# Mutating a minibinder against a Methanofollis PRC-barrel domain protein

The target is a PRC-barrel domain protein from Methanofollis.

Target sequence: MSFASQVTVVYPRMEMLDRILGSSVKSVAEEHLGVIDSLMIDTSSGLVTFGVISSGGILGLGEKYFPVPWQALSREPGQDEYTLKVREETFKNAPSFDRGNPPRSDDLTWFERVYHFYGVEPVWEGGAR

Starting binder: GFEEYADALETADTEEKYRILKEFFYEAAREFLVMSPDDDVDDLLSEETQKRIKDAAKAFNADHPDETVVGDLLELLDKIEARREAAEAAAQ

Here is the predicted structure of the unmutated complex.
């Protein structure tokens, strides 16, 4: 609820994790971007901060992982796919990491820049500065 | 467009400038993400307004380099400029 003005999750408010993981993500132009591979959680607050989208690769090789602010993903009633308000070409240039080389979990500056890329204020900072 | 942000920056004190630059950045970033290749970037942000905001953002960033959102704002403006230049080159 705190950041509903940026992206609204319209369906459903409560969701089991196994229904989230593996879900497809599409662009504003209905282009396939990837699948939700995992979630990142701020362990100090319990807030889900990112959906991590896996994209590309062949037989699990060459995949890239794109953290996306959880607040930037939406899902329409009756649909199984998530939508990210971005064009595919722009998404391909978003901050990402390769399998085996994730950002350090304490590199908050890197995570902040991901939120900024999507035009979302970081949820872990609480608003004031 | 975003002319009201540029206007407000001209009379704002430091605290207000930061708030205005942040609001501009988040809104402009979201709008830029959804632009199709055929969209005219001048409909998003005119060259005149872009220069006014960029000048204010550069001045703020020089005094407050630890406010990373303003640095990211400058990077967004560079992307918009590059897109405008590419569109002008293609029109020749």

All structures and binding effects here are inferred by computation, not observed in experiments.

1. The first variant mutates the binder from A to L at position 29 and M to D at position 35, and comes out far behind in the prediction. A29, in helix 2, only grazes target H116 and G119, while loop residue M35 grazes target R87. The variant has no reliable pose. Leucine may crowd a tight spot, but the added charge could also be responsible.

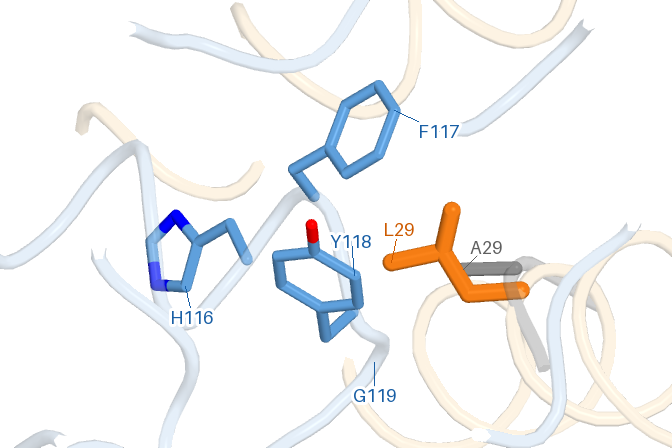
Binder A29L, overlaid on the earlier pose near target H116 to G119, with the old side chain gray, the new one orange and target residues blue. Only one of the repeated predictions is pictured each time, with dashes for its possible hydrogen bonds; the text counts only contacts that most of the models share.

2. V to Q at position 34 with S to Y at position 36 underperforms badly in silico. In the starting design, still the template, V34 of helix 2 rests against target K85 and hydrogen-bonds through its backbone to target R87, which loop residue S36 brushes. No convincing complex emerges, perhaps because this edge needs compact side chains.

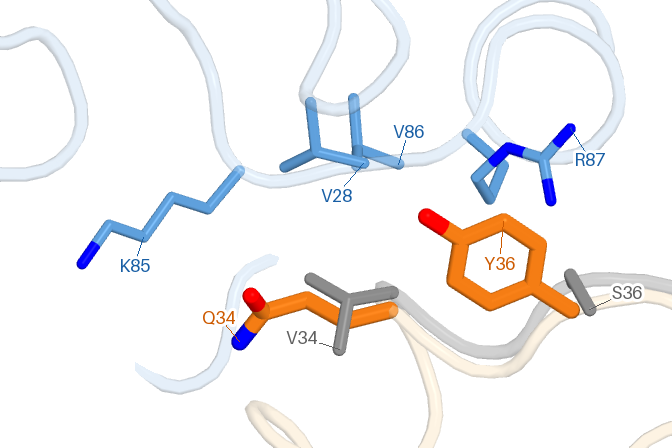
V34Q and S36Y near target V28, K85, V86 and R87.

3. With P to H at position 37 and L to F at position 44, the design comes out ahead in the prediction and becomes the template. Both sites lie in a loop. Position 37 just reaches target E89 before and after, and position 44 never holds a contact, so the contacts don't explain the gain.

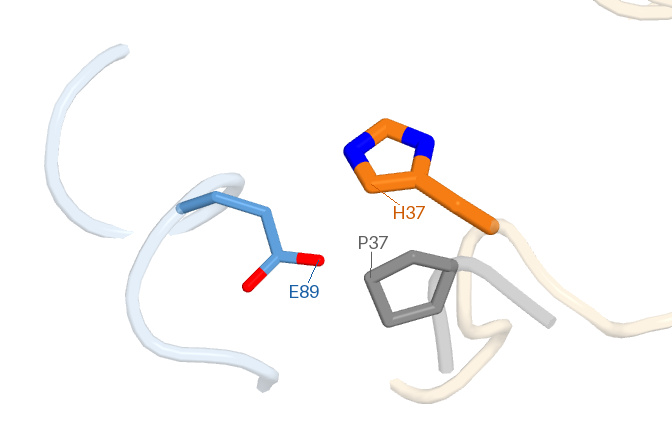
P37H beside target E89.

4. L to I at position 33 plus H to L at position 37 is expected to give a weaker binder. L33, in helix 2, nestles against target V86, F117 and Y118 and shares a backbone hydrogen bond with target R87. Isoleucine trades F117 for T90, suggesting that its earlier branch fits this greasy patch less well. Position 37 still skims target E89, and a new hydrogen bond from binder Y26 to target H116 doesn't compensate.

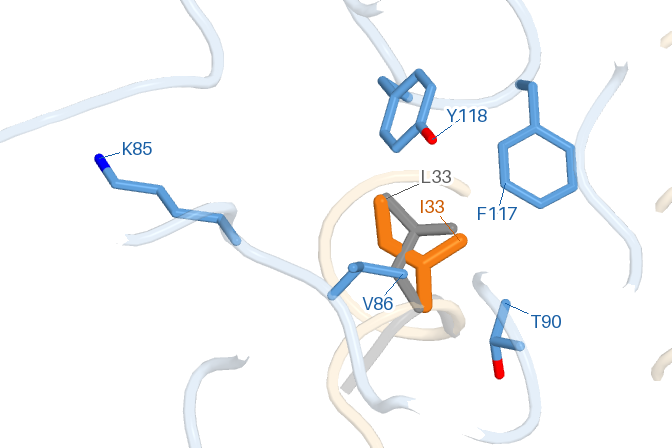
L33I among target V86, T90, F117 and Y118.

5. Mutating D to E at position 72 and E to V at position 75, both in helix 4, underperforms in silico. The original acids each form a salt bridge with target R113, and D72 also hydrogen-bonds to target H116. The longer E72 merely leans on H116, and V75 makes no lasting contact. Losing these polar interactions plausibly explains the drop.

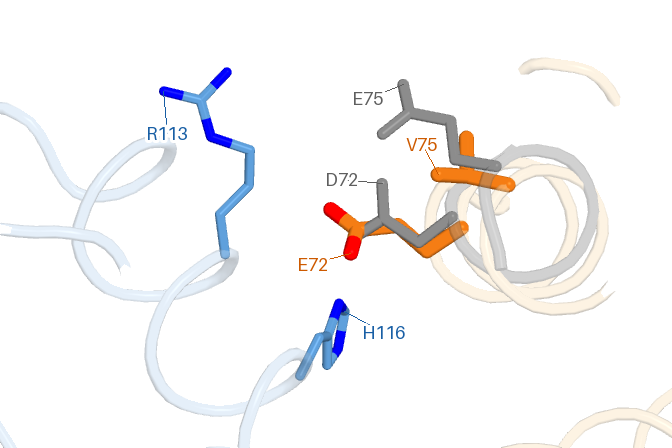
D72E and E75V near target R113 and H116.

6. F to S at position 25 with L to Y at position 33 falls far behind in the prediction. In the template, F25 of helix 2 lies against target H116 and L33 fills the hydrophobic patch. The variant finds no dependable pose. Serine removes a ring while tyrosine adds bulk and a hydroxyl, and either could disturb the fit.

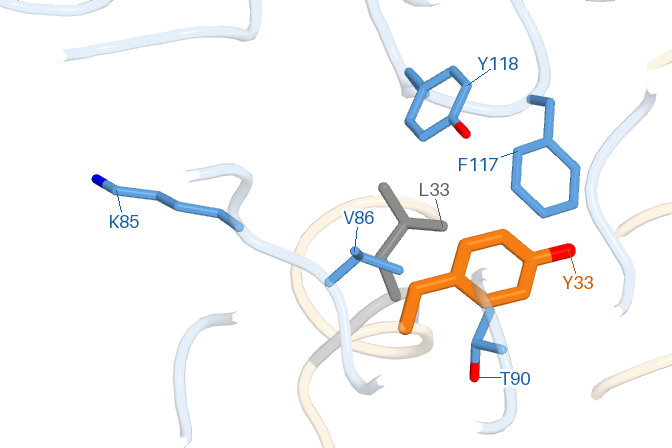
L33Y overlaid on the earlier pose near target V86, F117 and Y118.

7. Combining M to N at position 35 with D to E at position 72 is expected to make a much weaker binder. N35 lightly touches target R87, E89 and T90. This time E72 hydrogen-bonds to target H116, but it meets R113 without a salt bridge, and binder T68 loses its hydrogen bond to target E112. The longer acid may be displacing helix 4.

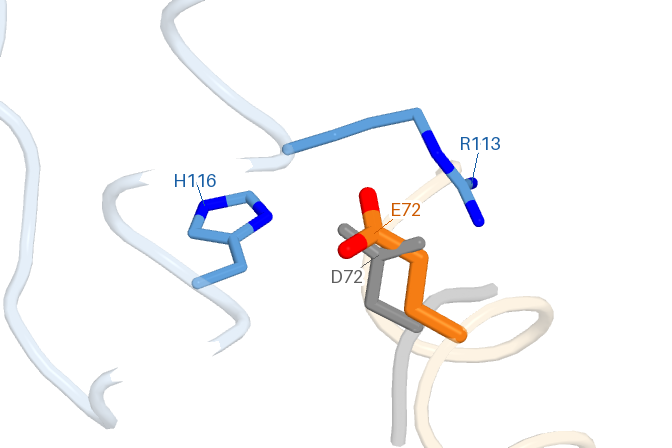
D72E beside target R113 and H116.

8. The variant with F to M at position 25 and R to Q at position 30 underperforms heavily in silico. R30, in helix 2, lies against target G119 and hydrogen-bonds to its backbone. Glutamine is shorter and uncharged, so it may miss that bond, and methionine offers target H116 no ring. With no trustworthy pose, both explanations remain guesses.

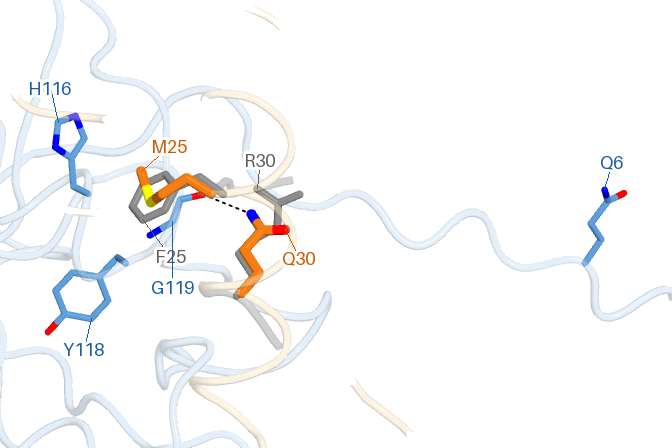
R30Q and F25M near target Q6, H116, Y118 and G119.

9. Y to W at position 18 and D to W at position 72 leave the design far behind in the prediction. W18, in helix 2, sits more firmly on target R129. W72 presses on target E112 and H116 but lacks the aspartate's polar bonds. Binder T68 switches from E112 to the R129 backbone, and binder V69 leaves H116, suggesting that the bulk dislodges helix 4.

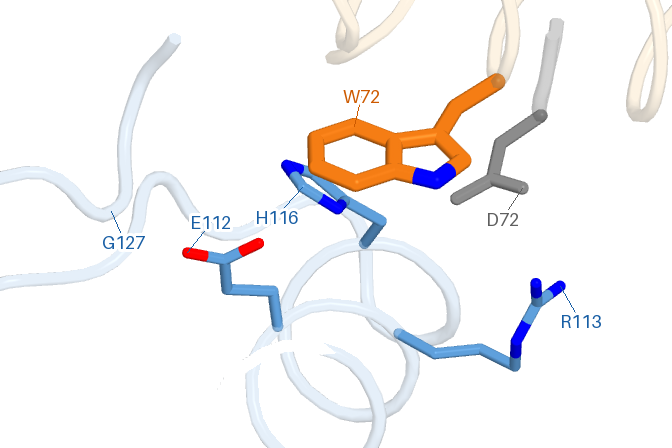
D72W near target E112, R113 and H116.

10. E to K at position 67 with D to S at position 72 outperforms the template in silico and replaces it. Loop position 67 loses its faint contact with target R129. S72 gives up the salt bridge to target R113 yet still touches and hydrogen-bonds to H116. The bridge is therefore dispensable here, and a small polar residue seems sufficient, though either mutation could supply the gain.

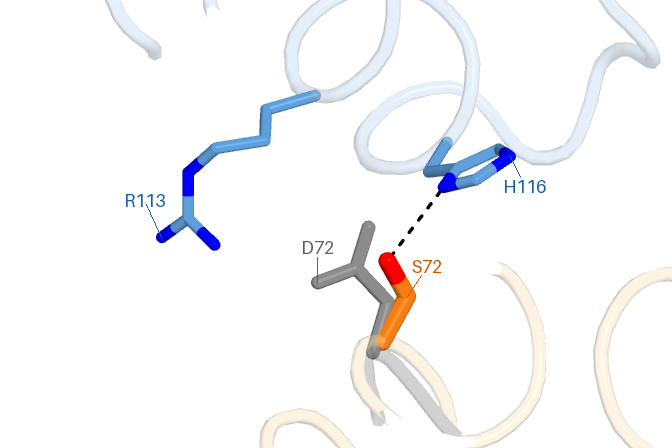
D72S beside target R113 and H116.

11. R to H at position 30 with S to V at position 72 is expected to bind much more weakly, and no settled pose appears. Histidine may be too short to bond to the target G119 backbone, and valine has no hydroxyl to offer target H116.

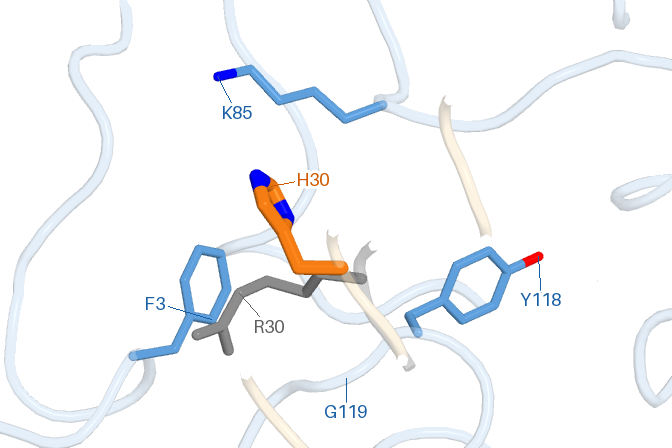
R30H near target F3, K85, Y118 and G119.

12. F to H at position 25 and M to L at position 35 come out ahead in the prediction, and both are carried forward. H25 keeps a ring against target H116 and adds a hydrogen bond to its backbone, which phenylalanine's side chain cannot make. L35 grazes only target R87, where methionine also brushed E89 and T90. The new bond is an appealing explanation, but it isn't tested alone.

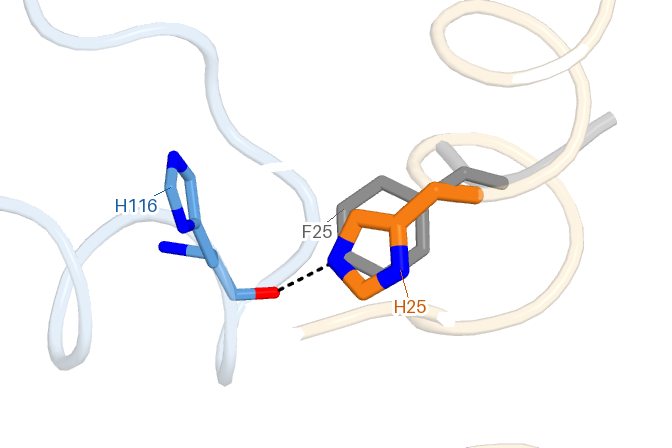
F25H against target H116.

13. A to H at position 29 together with R to Y at position 30 underperforms by a wide margin in silico. There is no credible pose. A ring may not fit where A29 skims target H116, F117 and G119, and tyrosine may be unable to reproduce arginine's bond to G119.

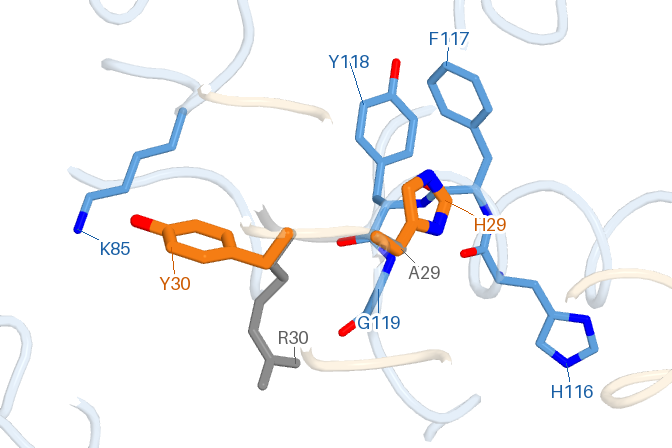
R30Y and A29H overlaid on the earlier pose near target K85 and H116 to G119.

14. With L to R at position 33 and R to H at position 83, a much weaker binder is expected. R33 keeps the backbone bond to target R87 but abandons V86, F117 and Y118, as might be expected of a charge on a hydrophobic patch. Binder V34 also comes off target V28 and K85, while position 83, in helix 4, loses its slight touch on target T90.

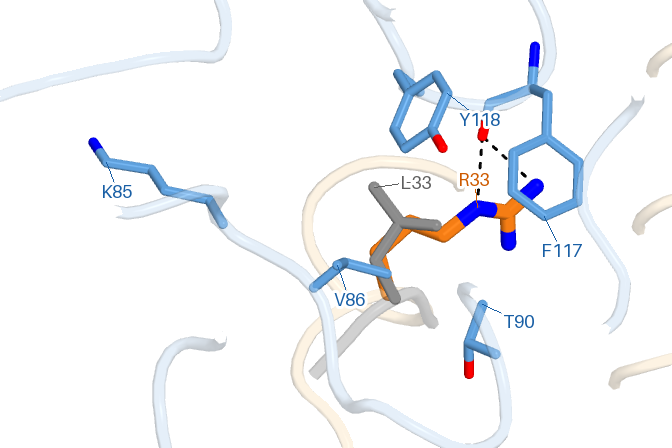
L33R near target V86, T90, F117 and Y118.

15. R to F at position 30 plus S to D at position 36 ends up far behind in the prediction, without a reliable pose. Phenylalanine's ring cannot hydrogen-bond to target G119. Serine only skirts target R87 and E89, and an acid there might be repelled by E89.

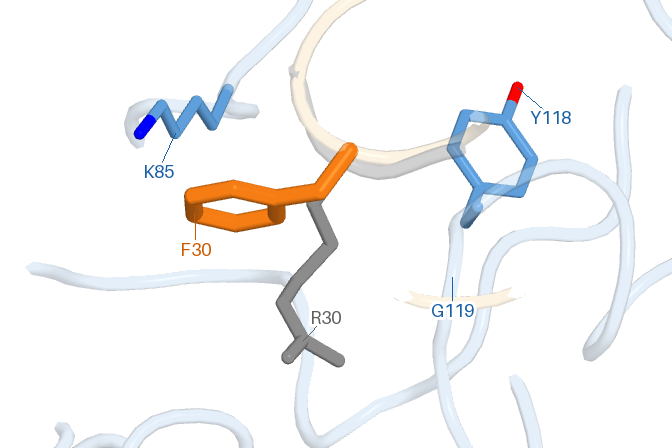
R30F near target K85, Y118 and G119.

16. H to T at position 25 with T to S at position 68 comes out about level in the prediction, so the template stays. S68, in helix 4, preserves the hydroxyl and its bond to target E112. T25 loses touch with target H116, and binder V34 with target V28. The contacts don't explain the tie, which cautions against treating H25 as essential.

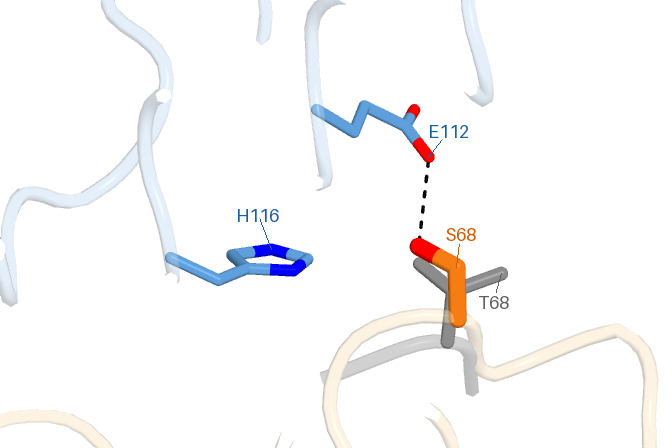
T68S near target E112 and H116.

17. H to G at position 25 and L to G at position 35 underperform severely in silico, yielding no dependable pose. The side chains facing target H116 and R87 are gone. Since threonine is tolerated at 25 without a contact, the problem may instead be glycine's flexibility, loosening helix 2 or the following loop.

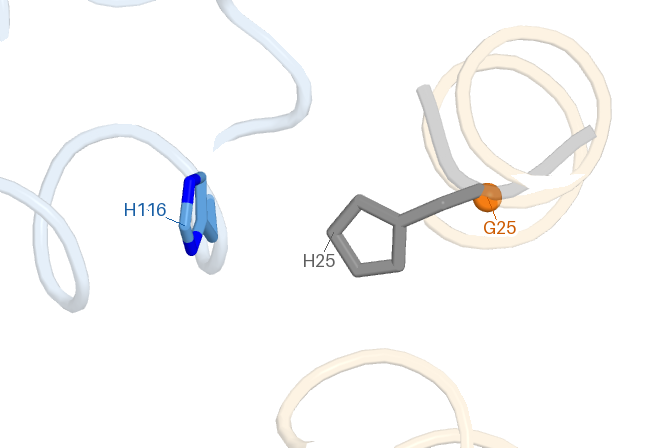
H25G overlaid on the earlier pose beside target H116.

18. Y to T at position 26 with R to G at position 30 is expected to be a far weaker binder. Y26, in helix 2, spans target H116, G119, V120 and E121, whereas threonine scarcely reaches G119. G30 holds no contact, and binder K22 loses its salt bridge to target E121. A new backbone bond from binder H37 to target E89 apparently cannot replace so much surface.

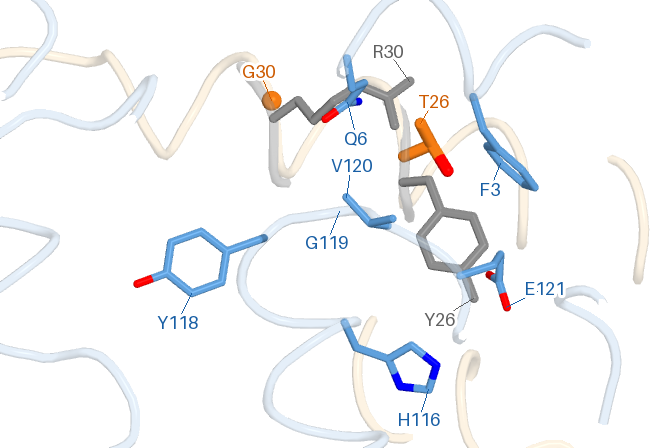
Y26T and R30G near target H116 and Y118 to E121.

19. A to V at position 29 and L to M at position 33 come out far behind in the prediction. V29 adds a glancing contact with target Y118. M33 retains target V86, Y118 and the R87 backbone bond but loses F117, as isoleucine and arginine do. Leucine's shape may matter, or valine may wedge the surfaces apart.

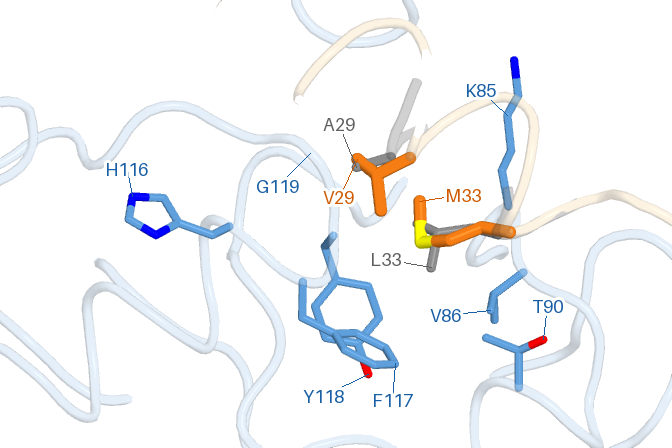
L33M and A29V near target V86 and H116 to G119.

The best design is variant 12, which carries the mutations from variants 3, 10 and 12. It comes out far ahead of the start in the prediction, with a confidently modelled interface.

Final binder: GFEEYADALETADTEEKYRILKEFHYEAAREFLVLSHDDDVDDFLSEETQKRIKDAAKAFNADHPDKTVVGSLLELLDKIEARREAAEAAAQ

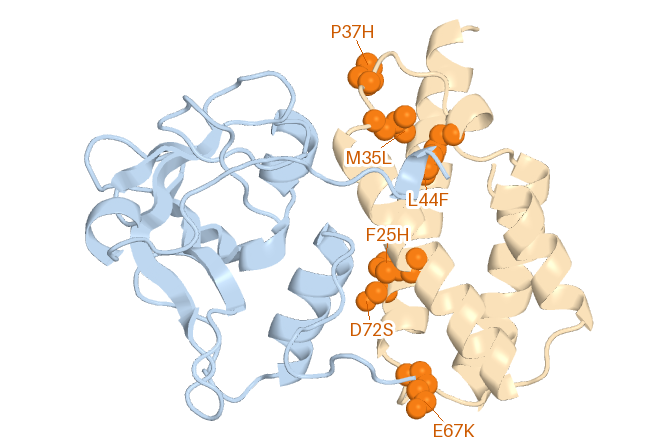
The final complex, with the target pale blue, the binder pale orange and side chains that differ from the start as orange spheres.

The predictions favor a binder whose helices 2 and 4 gather around target H116 and its neighbours, although the paired mutations make individual preferences tentative. On helix 2, they favor leucine at 33 for target V86, F117 and Y118, compact V34 against target V28 and K85, and backbone bonds from both to target R87. Broad Y26 and long, hydrogen-bonding R30 cover the region around target G119, while K22 pairs with target E121. Position 29 seems best kept small, and histidine suits 25 without being indispensable.

On helix 4, the predictions favor a hydroxyl at 68 for target E112, with V69 and a small polar residue at 72 against target H116. Avoid long, bulky or greasy residues at 72, enlarging 29, replacing R30 or L33, and introducing glycine along helix 2.